# Redesigning an antibody against a Microviridae nonstructural protein

Target, a nonstructural protein from unclassified Microviridae (residues unprefixed): MIYKIYSIFDAKVEAYLAPIFLRSHGEAIRSFEGAALDEKSQFHRNAEDYTLFHLGEFDDSTALFQMEMIPVPLAKAHEVLARQASAA

Starting antibody Fv and first baseline (heavy H: and light L:, each numbered sequentially): VH: QVQLVQSGAEVKKPGSSVKVSCRASGGSFRDTVISWVRQAPGQGLEWMGGINPKRGIIHYAQKFQGRVTITADASTSTAYMELSSLRSEDTAVYYCARSEIIKGKGEPETRISIDYWGQGTLVTVSS VL: AIRMTQSPSSVSASVGDRVTITCRASQSIYTYLAWYQQKPGKAPKLLIYSASTLQSGVPSRFSGSGSGTDFTLTISSLQPEDFATYYCQQYLTLPWTFGPGTKVDIK

Backbone model:
Amino acid sequence: MIYKIYSIFDAKVEAYLAPIFLRSHGEAIRSFEGAALDEKSQFHRNAEDYTLFHLGEFDDSTALFQMEMIPVPLAKAHEVLARQASAA
Amino acid sequence: QVQLVQSGAEVKKPGSSVKVSCRASGGSFRDTVISWVRQAPGQGLEWMGGINPKRGIIHYAQKFQGRVTITADASTSTAYMELSSLRSEDTAVYYCARSEIIKGKGEPETRISIDYWGQGTLVTVSS
Amino acid sequence: AIRMTQSPSSVSASVGDRVTITCRASQSIYTYLAWYQQKPGKAPKLLIYSASTLQSGVPSRFSGSGSGTDFTLTISSLQPEDFATYYCQQYLTLPWTFGPGTKVDIK
């Protein structure tokens, strides 16, 4: 099985949050969008600071990681909010 | 400006190896991803693999795994691709190609698509 | 690997014509799509990245659109120097993959 590795970059502290393992980009994006739309979350209040990234993969049959040559941005919290405002 | 200059054309026998060089100038070598892409006569483009010299991360396309070796020498701003066990089907133009790694202040590193290509190196494999 | 297809495989058009080339990915690549122009005997040249962002120095008659699986390159008014083969490429997932190309002949 291949797990996909994701993290959120916090531009204010210039660091990535602890990584999480999910099954797909779609799952990661949906989860991140839900967090960004939650008015009580830091991803909502400080939306300009947060970007979701795909970092790489982990193969549980070999215990090997294959990391991206450079992290891949998938979504920005402030763009999620902008799209929600337009749709409403 | 940014240039990628590749080594000259080569004629090889089946079963041998070829090593193509790609020297970058006019830009930062350490803040790039260097890819190798080949094009057989009259056919499309095929990504073979790439290297991020700064992070020390190398990817190979599965089709070439075990036959291709990609390396980089930051001191000379040169990337290398070696393809072994050559067959007639490996006759192609081999391109090196650069993706700039962009980092703004307070921003994470991000990549864009390939923005510059070398001139290509024709490798002909014939008996 | 993500398969990329293009349509049409070739097109003949007159100077001044609007030319549209489509590209389809086998799964969503969001906006991680680039377009390249390749003239005979030369290396490819980047035209558009992120599906719709024009590369610096590329004439404004080139434009791109789409997201997800379906993408379009448009040349609004074809010029004699636009005789070339055009490739789309996804750069979301390794291995990066290219479409088979669309040859534009100017008549």
């Amino acid at each position: 099985m291949i797990y996909k590795i994701y993290s959120i970059f916090d531009a204010k502290v210039e660091a990535y949050l602890a990584p999480i393992f999910l099954r797909s980009h779609g799952e990661a994006i949906r989860s991140f969008e839900g967090a960004a739309l939650d008015e009580k979350s830091q991803f909502h209040r400080n939306a300009e600071d947060y970007t979701l990234f795909h970092l790489g993969e982990f193969d549980d049959s070999t215990a090997l990681f294959q990391m991206e040559m450079i992290p891949v941005p998938l979504a920005k919290a402030h763009e999620v909010l902008a799209r929600q405002a337009s749709a409403a | 400006q940014v240039q990628l200059v590749q080594s000259g054309a080569e004629v090889k026998k089946p079963g041998s190896s070829v090593k193509v060089s790609c020297r970058a100038s006019g830009g930062s070598f350490r803040d790039t991803v260097i890819s190798w892409v080949r094009q057989a006569p009259g056919q499309g483009l095929e990504w073979m693999g790439g290297i991020n010299p700064k992070r020390g991360i190398i990817h190979y396309a599965q089709k070439f795994q075990g036959r291709v070796t990609i390396t980089a020498d930051a001191s000379t701003s040169t990337a290398y691709m070696e393809l072994s066990s050559l067959r007639s089907e490996d006759t192609a133009v081999y391109y090196c190609a650069r993706s700039e790694i962009i980092k703004g202040k307070g921003e994470p590193e991000t990549r864009i698509s390939i923005d510059y290509w070398g001139q290509g190196t024709l490798v002909t494999v014939s008996s | 690997a993500i398969r990329m297809t293009q349509s049409p495989s070739s097109v003949s058009a007159s100077v001044g014509d609007r030319v549209t080339i489509t590209c389809r990915a086998s799964q969503s690549i969001y906006t991680y799509l680039a377009w390249y122009q390749q003239k005979p005997g030369k290396a490819p040249k980047l035209l558009i990245y992120s599906a719709s962002t024009l590369q610096s120095g590329v004439p404004s008659r080139f434009s791109g659109s789409g997201s997800g699986t379906d993408f379009t390159l448009t040349i609004s008014s074809l010029q004699p120097e636009d005789f070339a083969t055009y490739y789309c490429q996804q750069y979301l997932t390794l291995p990066w993959t290219f479409g088979p190309g669309t040859k534009v002949d100017i008549k």

All structures and outcomes here are a model's predictions, plausible but untested by experiment.

## Mutant 1

Problem: H:Pro108 in CDR-H3 rests on the target's Phe9 and Phe53, H:Arg111 on Ile70, and L:Leu92 in CDR-L3 on His25. What does H:P108D + H:R111E + L:L92R do?

Solution: It is predicted to be very harmful, leaving no reliable pose. Acids probably suit these hydrophobic patches poorly, though no replacement is tested alone.

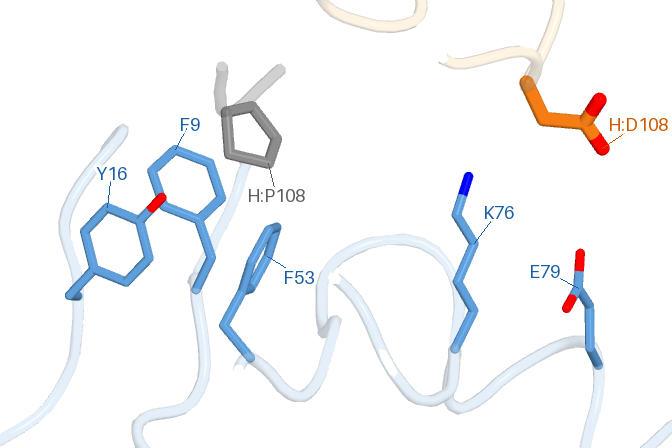
H:P108D overlaid on the baseline pose near Phe9 and Phe53, with old side chains gray, new ones orange and target residues blue. Only one of the repeated predictions is pictured each time, with dashes for its possible hydrogen bonds; the text counts only contacts that most of the models share.

## Mutant 2

Problem: H:Gly50 in CDR-H2 grazes Met69, L:Tyr32 in CDR-L1 touches Val72 and hydrogen-bonds to Pro73's backbone, and L:Leu92 meets His25. How does H:G50T + L:Y32F + L:L92F fare?

Solution: It scores below the baseline. H:Thr50 packs against Met69, L:Phe32 against Pro73, and L:Phe92 against Val72 and Leu74. These contacts may not repay the lost hydrogen bond and heavy-chain packing lost at Ile70 and Pro71.

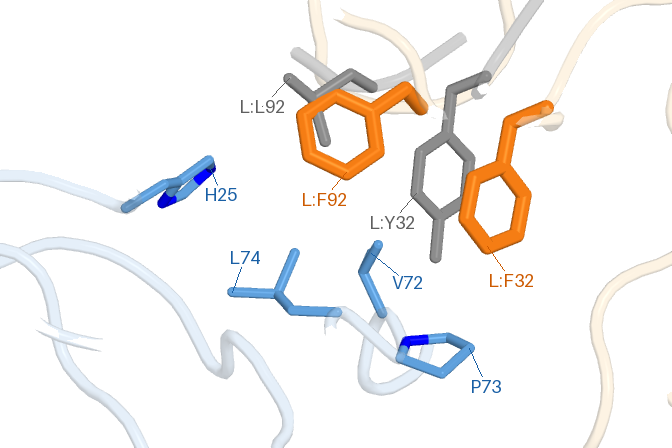
L:L92F and L:Y32F beside His25, Val72, Pro73 and Leu74.

## Mutant 3

Problem: H:Asn52, L:Tyr30 and L:Tyr32 hydrogen-bond to the backbones of Met69, Gly26 and Pro73, respectively. What follows from H:N52F + L:Y30H + L:Y32S?

Solution: Predicted affinity is far lower, and the model cannot place the antibody confidently. Phenylalanine lacks asparagine's bonding groups and both tyrosines give way to shorter residues, so three anchors probably go together.

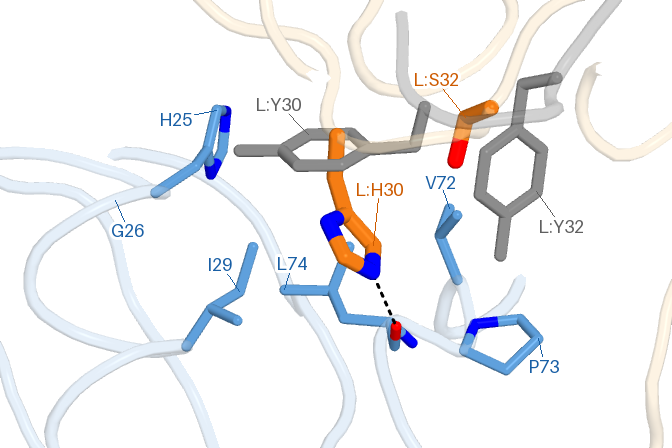
L:Y30H and L:Y32S near Gly26, Ile29 and Pro73.

## Mutant 4

Problem: H:Arg55 lies against Pro71 and H:Glu109 against Ile70, while H:Gly106 skims Phe9, Ala11 and Glu14. Does H:R55E + H:G106L + H:E109Y help?

Solution: The mutant is predicted to bind much worse. No dependable pose emerges, so contacts cannot explain why. CDR-H3 may need glycine's flexibility, or the charge reversal may be costly.

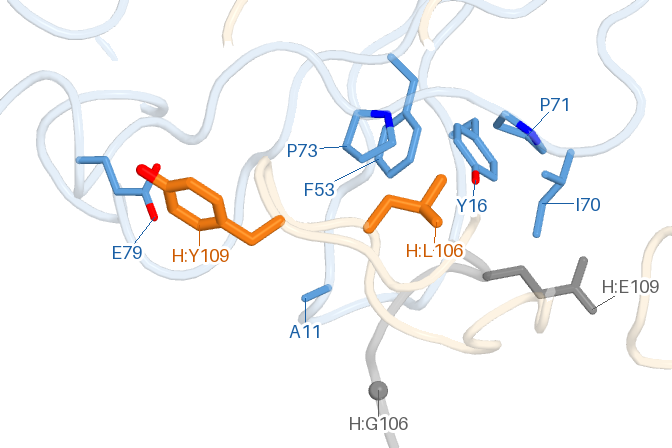
H:E109Y and H:G106L overlaid on the baseline pose near Ala11, Ile70 and Pro71.

## Mutant 5

Problem: H:Gly106 sits lightly by Phe9, L:Tyr32 bonds to Pro73, and L:Leu92 touches His25. What about H:G106L + L:Y32L + L:L92F?

Solution: It scores far below the baseline, without a settled pose. L:Phe92 allowed one in mutant 2, which casts suspicion on the two new leucines.

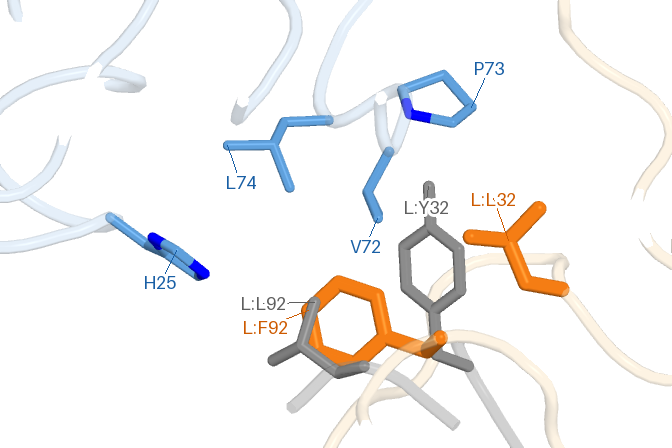
L:L92F and L:Y32L near His25, Val72 and Pro73.

## Mutant 6

Problem: With H:Gly106 near Ala11 and L:Leu92 on His25, how does H:G106P + L:L92M compare?

Solution: It is predicted to weaken binding greatly, again with no trustworthy pose. Leucine to methionine is a mild change, so the likelier cause is proline restricting a backbone that needs glycine's freedom.

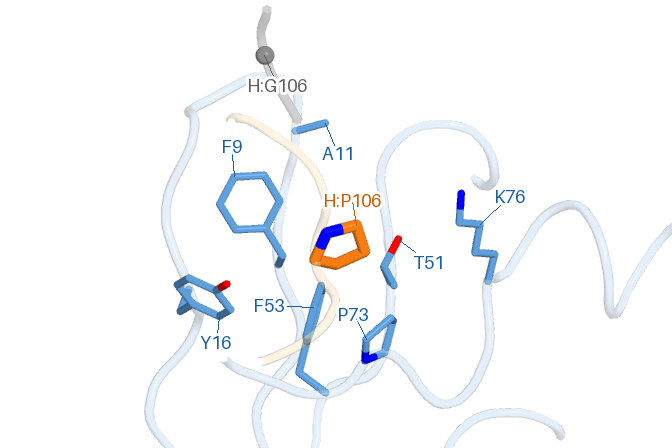
H:G106P overlaid on the baseline pose near Phe9, Ala11 and Tyr16.

## Mutant 7

Problem: H:Ile51 brushes Met69, H:Pro108 covers Phe9 and Phe53, and L:Tyr30 contacts His25, Gly26 and Ile29. What does H:I51A + H:P108Y + L:Y30S do?

Solution: Predicted affinity is lower. H:Ala51 still brushes Met69, and H:Tyr108 adds packing and a hydrogen bond with Tyr16. However, L:Ser30 loses contact, the pose shifts, and H:His59 drops its bond to Gln66. The larger ring may displace the antibody.

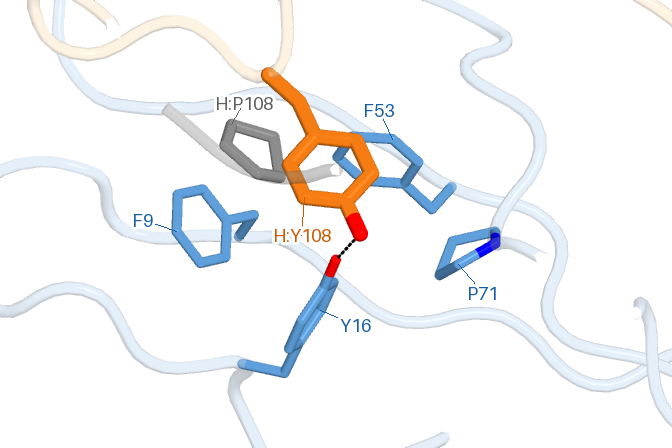
H:P108Y among Phe9, Tyr16 and Phe53.

## Mutant 8

Problem: H:Gly50 and H:Ile58 only graze Met69 and Gln66, respectively, while L:Tyr32 holds Val72 and Pro73. Is H:G50S + H:I58L + L:Y32Q an improvement?

Solution: It is predicted to bind worse. H:Ser50 adds little, H:Leu58 loses touch, and L:Gln32 hardly reaches Pro73, suggesting that glutamine cannot replace the ring. The H:His59 bond to Gln66 also disappears.

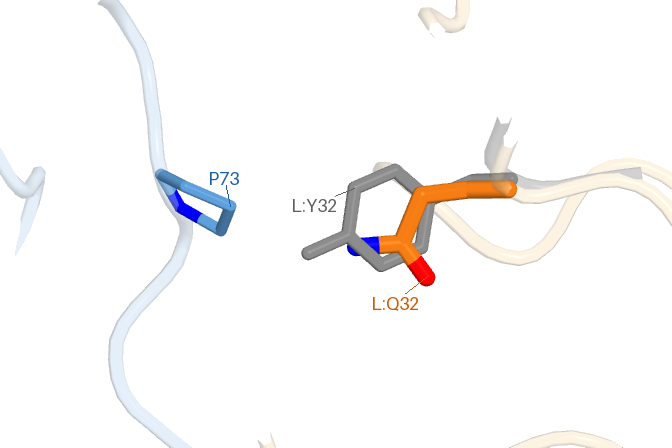
L:Y32Q beside Pro73, with the baseline overlaid on the new pose.

## Mutant 9

Problem: H:Val33 in CDR-H1 packs against Met69, and H:Arg111 against Ile70. What comes of H:V33I + H:R111L?

Solution: The pair is predicted to be helpful and becomes the baseline. Both positions keep their partners, and L:Tyr32 gains packing on Pro73. A slightly larger branched residue and an uncharged one plausibly match these nonpolar side chains better.

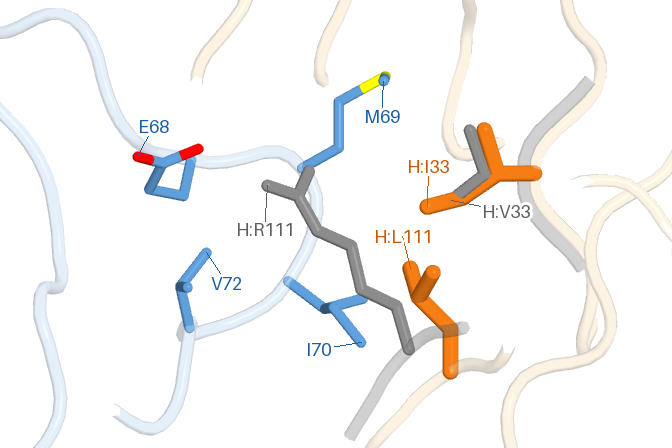
H:V33I and H:R111L beside Met69 and Ile70.

## Mutant 10

Problem: In this baseline, H:Glu109 skims Tyr16, Phe53, Ile70 and Pro71, L:Tyr30 touches Ile29, and L:Leu92 grazes Val72 and Leu74. How does H:E109Y + L:Y30F + L:L92Y fare?

Solution: It is predicted to strengthen binding, and all three replacements carry forward. H:Tyr109 packs on Ile70 and Pro71, and L:Tyr92 on Val72 and Pro73. Each hydrogen-bonds to the backbone of its proline, so tyrosine probably suits this strand by supplying both ring and hydroxyl.

L:Phe30 only brushes Leu74, and H:Leu111 leaves Ile70. Salt bridges form from H:Lys103 to Glu14 and from H:Glu107 to Lys76. Mutant 4 also contained H:E109Y, so its companions there look more suspect.

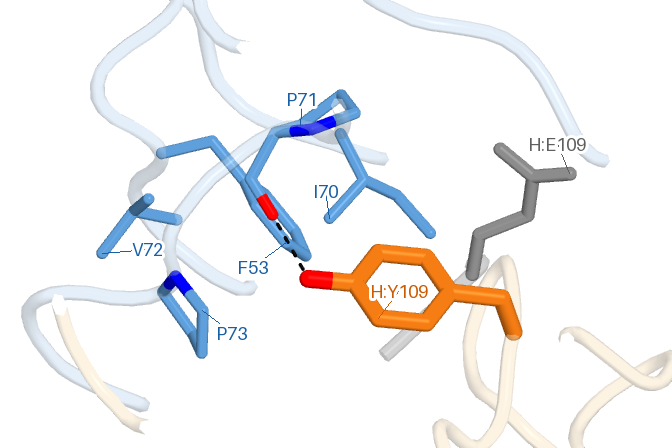
H:E109Y beside Ile70 and Pro71.

## Mutant 11

Problem: H:Arg30 has no lasting target contact, H:Ile58 grazes Gln66, and L:Leu94 rests on Met69. What does H:R30S + H:I58T + L:L94P change?

Solution: It is predicted to be harmless but no better, so the baseline stays. H:Ser30 remains uninvolved, H:Thr58 bonds to Gln66 through its own backbone, and L:Pro94 just skims Glu68 and Met69. Small gains and losses may cancel.

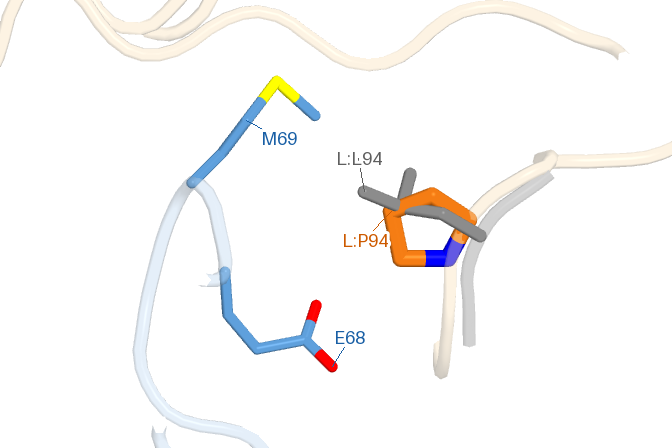
L:L94P near Glu68 and Met69.

## Mutant 12

Problem: H:Ile58 lies at the edge of Gln66, and H:Glu107 forms a salt bridge with Lys76. Does H:I58T + H:E107F pay off?

Solution: The mutant scores below the baseline. H:Phe107 packs against Thr51, Phe53 and Pro73, but the salt bridge goes, H:Thr58 makes no stable contact, and H:Arg55 loses a bond to Glu68's backbone. Which loss matters is unclear.

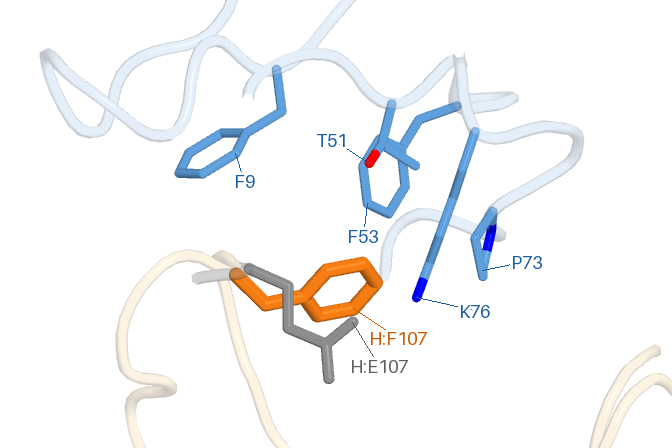
H:E107F near Thr51, Phe53, Pro73 and Lys76.

## Mutant 13

Problem: H:Arg55 hydrogen-bonds to the backbones of Glu68 and Met69. L:Tyr32 packs on Pro73, and L:Tyr92 bonds to its backbone. What about H:R55K + L:Y32D + L:Y92F?

Solution: Predicted affinity is much lower. H:Lys55 and L:Asp32 lose contact, while L:Phe92 touches Val72 and Leu74 but cannot make the hydrogen bond. H:Tyr109 also loses its bond to Pro71. Loosening the hold on this strand is the probable cause.

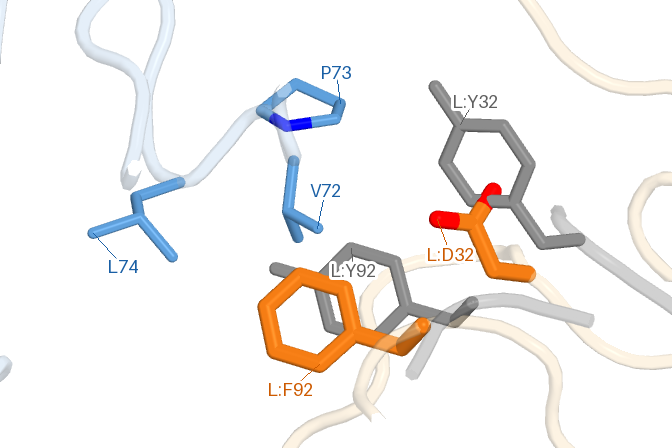
L:Y92F and L:Y32D near Val72, Pro73 and Leu74.

## Mutant 14

Problem: H:Arg55 bonds to Glu68 and Met69, H:Glu107 pairs with Lys76, and L:Leu94 touches Met69. How does H:R55Y + H:E107F + L:L94S compare?

Solution: It is predicted to bind better and becomes the baseline. H:Tyr55 and L:Ser94 make no persistent contact, but H:Phe107 packs against Phe53, Pro73 and Lys76. Framework H:Trp47 now reaches Met69, and H:Ile33 reaches Ile70. The added nonpolar packing may outweigh the lost polar bonds, although mutant 12 shows that H:E107F does not guarantee a gain.

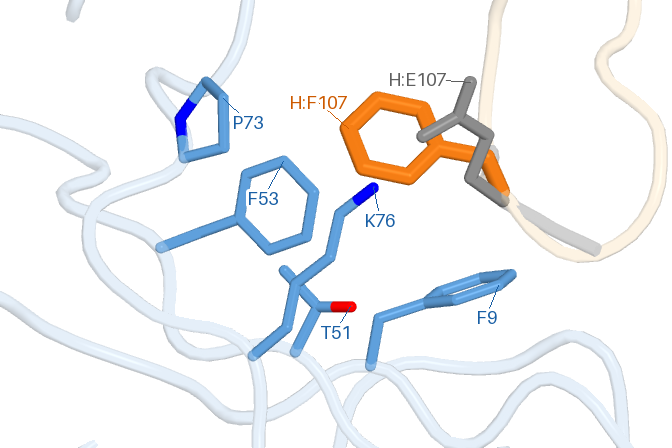
H:E107F beside Phe53, Pro73 and Lys76.

## Mutant 15

Problem: H:Ile51 grazes Met69, H:Phe107 lies on Phe53, Pro73 and Lys76, and L:Tyr32 on Pro73. What follows from H:I51R + H:F107Y + L:Y32E?

Solution: It is predicted to be strongly harmful. H:Arg51 still grazes Met69, H:Tyr107 merely brushes Phe9, and L:Glu32 loses contact. The Gln66 hydrogen bond and Glu14 salt bridge vanish too. The extra hydroxyl may not fit, and an acid probably covers proline poorly.

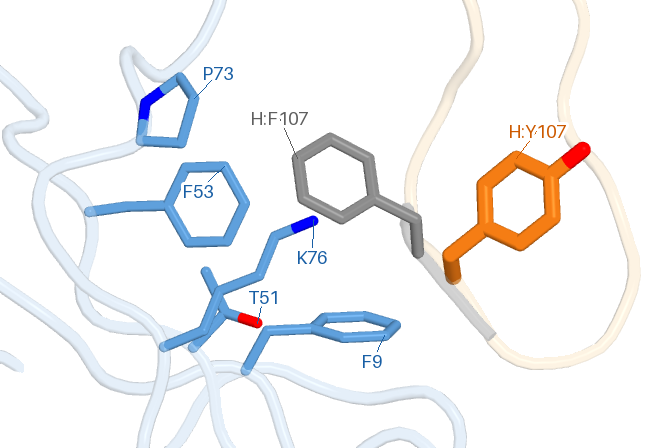
H:F107Y near Phe9, Phe53, Pro73 and Lys76.

## Mutant 16

Problem: H:Gly50 sits by Met69, H:Ile101 packs on Ile70, and H:Tyr109 holds Ile70 and Pro71. What does H:G50I + H:I101G + H:Y109K do?

Solution: It scores far below the baseline and yields no convincing pose. Ile70 presumably loses two hydrophobic partners, while H:Ile50 may crowd Met69.

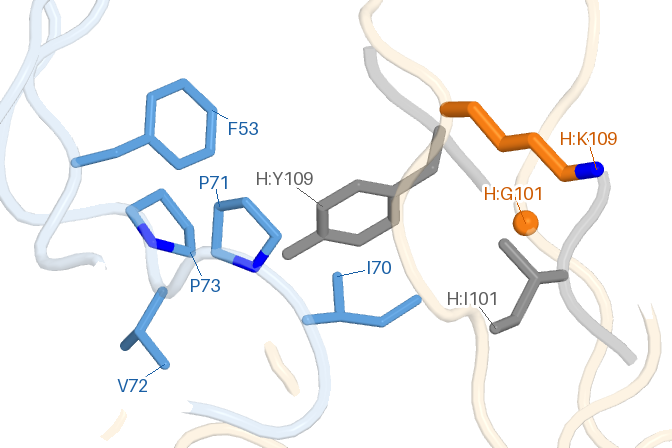
H:Y109K and H:I101G near Ile70 and Pro71.

## Mutant 17

Problem: H:Pro108 nestles against Phe9, Tyr16 and Phe53, and H:Tyr109 packs on Ile70 and Pro71, bonding to the latter's backbone. How does H:P108Y + H:Y109I fare?

Solution: It is predicted to weaken binding, so the baseline stands. H:Tyr108 touches Phe9, Thr51 and Phe53 and bonds to Lys76, but H:Phe107 is displaced toward Glu14. H:Ile109 keeps the packing without the hydrogen bond. As in mutant 7, tyrosine at 108 seems to gain contacts at the expense of others.

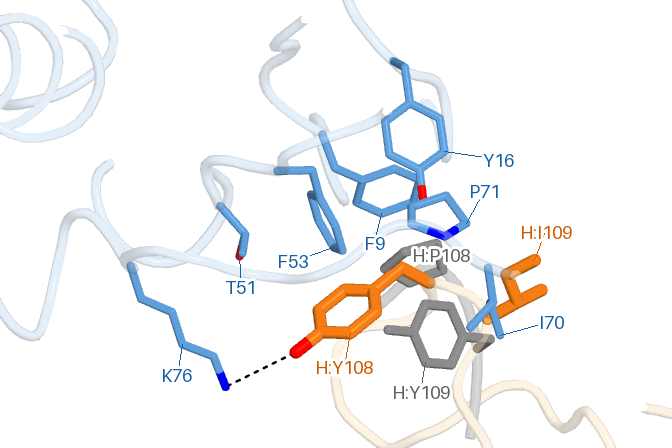
H:P108Y and H:Y109I near Phe9, Phe53, Pro71 and Lys76.

## What the predictions favor

Mutant 14 is the best design, with a confidently modelled interface and a predicted affinity far above the start. It carries H:V33I + H:R55Y + H:E107F + H:E109Y + H:R111L + L:Y30F + L:L92Y + L:L94S.

Final sequence: VH: QVQLVQSGAEVKKPGSSVKVSCRASGGSFRDTIISWVRQAPGQGLEWMGGINPKYGIIHYAQKFQGRVTITADASTSTAYMELSSLRSEDTAVYYCARSEIIKGKGFPYTLISIDYWGQGTLVTVSS VL: AIRMTQSPSSVSASVGDRVTITCRASQSIFTYLAWYQQKPGKAPKLLIYSASTLQSGVPSRFSGSGSGTDFTLTISSLQPEDFATYYCQQYYTSPWTFGPGTKVDIK

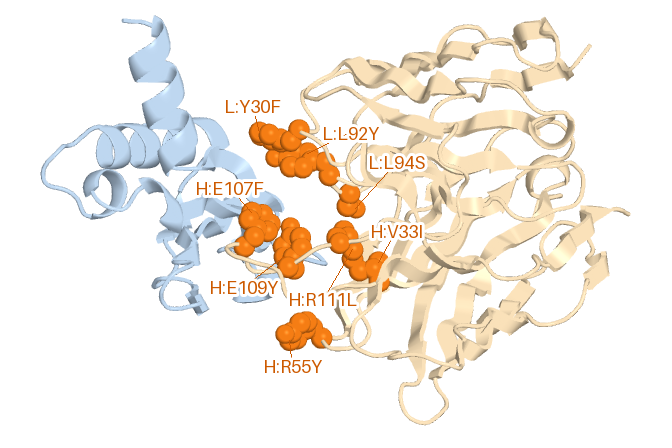
The final complex, with the target pale blue, the antibody pale orange and changed side chains as orange spheres.

The predictions favor hydrophobic cover along the target's Met67 to Pro73 stretch. H:Ile33, H:Trp47 and H:Ile57 surround Met69, while H:Ile33 and H:Ile101 cover Ile70. Hydrogen bonds to the target's backbone secure this packing, from H:His59 to Met67, H:Asn52 to Met69, H:Tyr109 to Pro71 and L:Tyr92 to Pro73. H:His59 also bonds to Gln66.

On the neighboring surface, compact H:Pro108 suits Phe9, Tyr16 and Phe53, H:Phe107 adds a nonpolar ring, and H:Lys103 supplies a positive charge for Glu14.

Since replacements always come in groups, the cautions are inferences. They argue against replacing H:Gly106 or L:Tyr32, enlarging H:Gly50 or H:Pro108, removing the hydroxyls of H:Tyr109 and L:Tyr92, and placing new charges against the hydrophobic patches.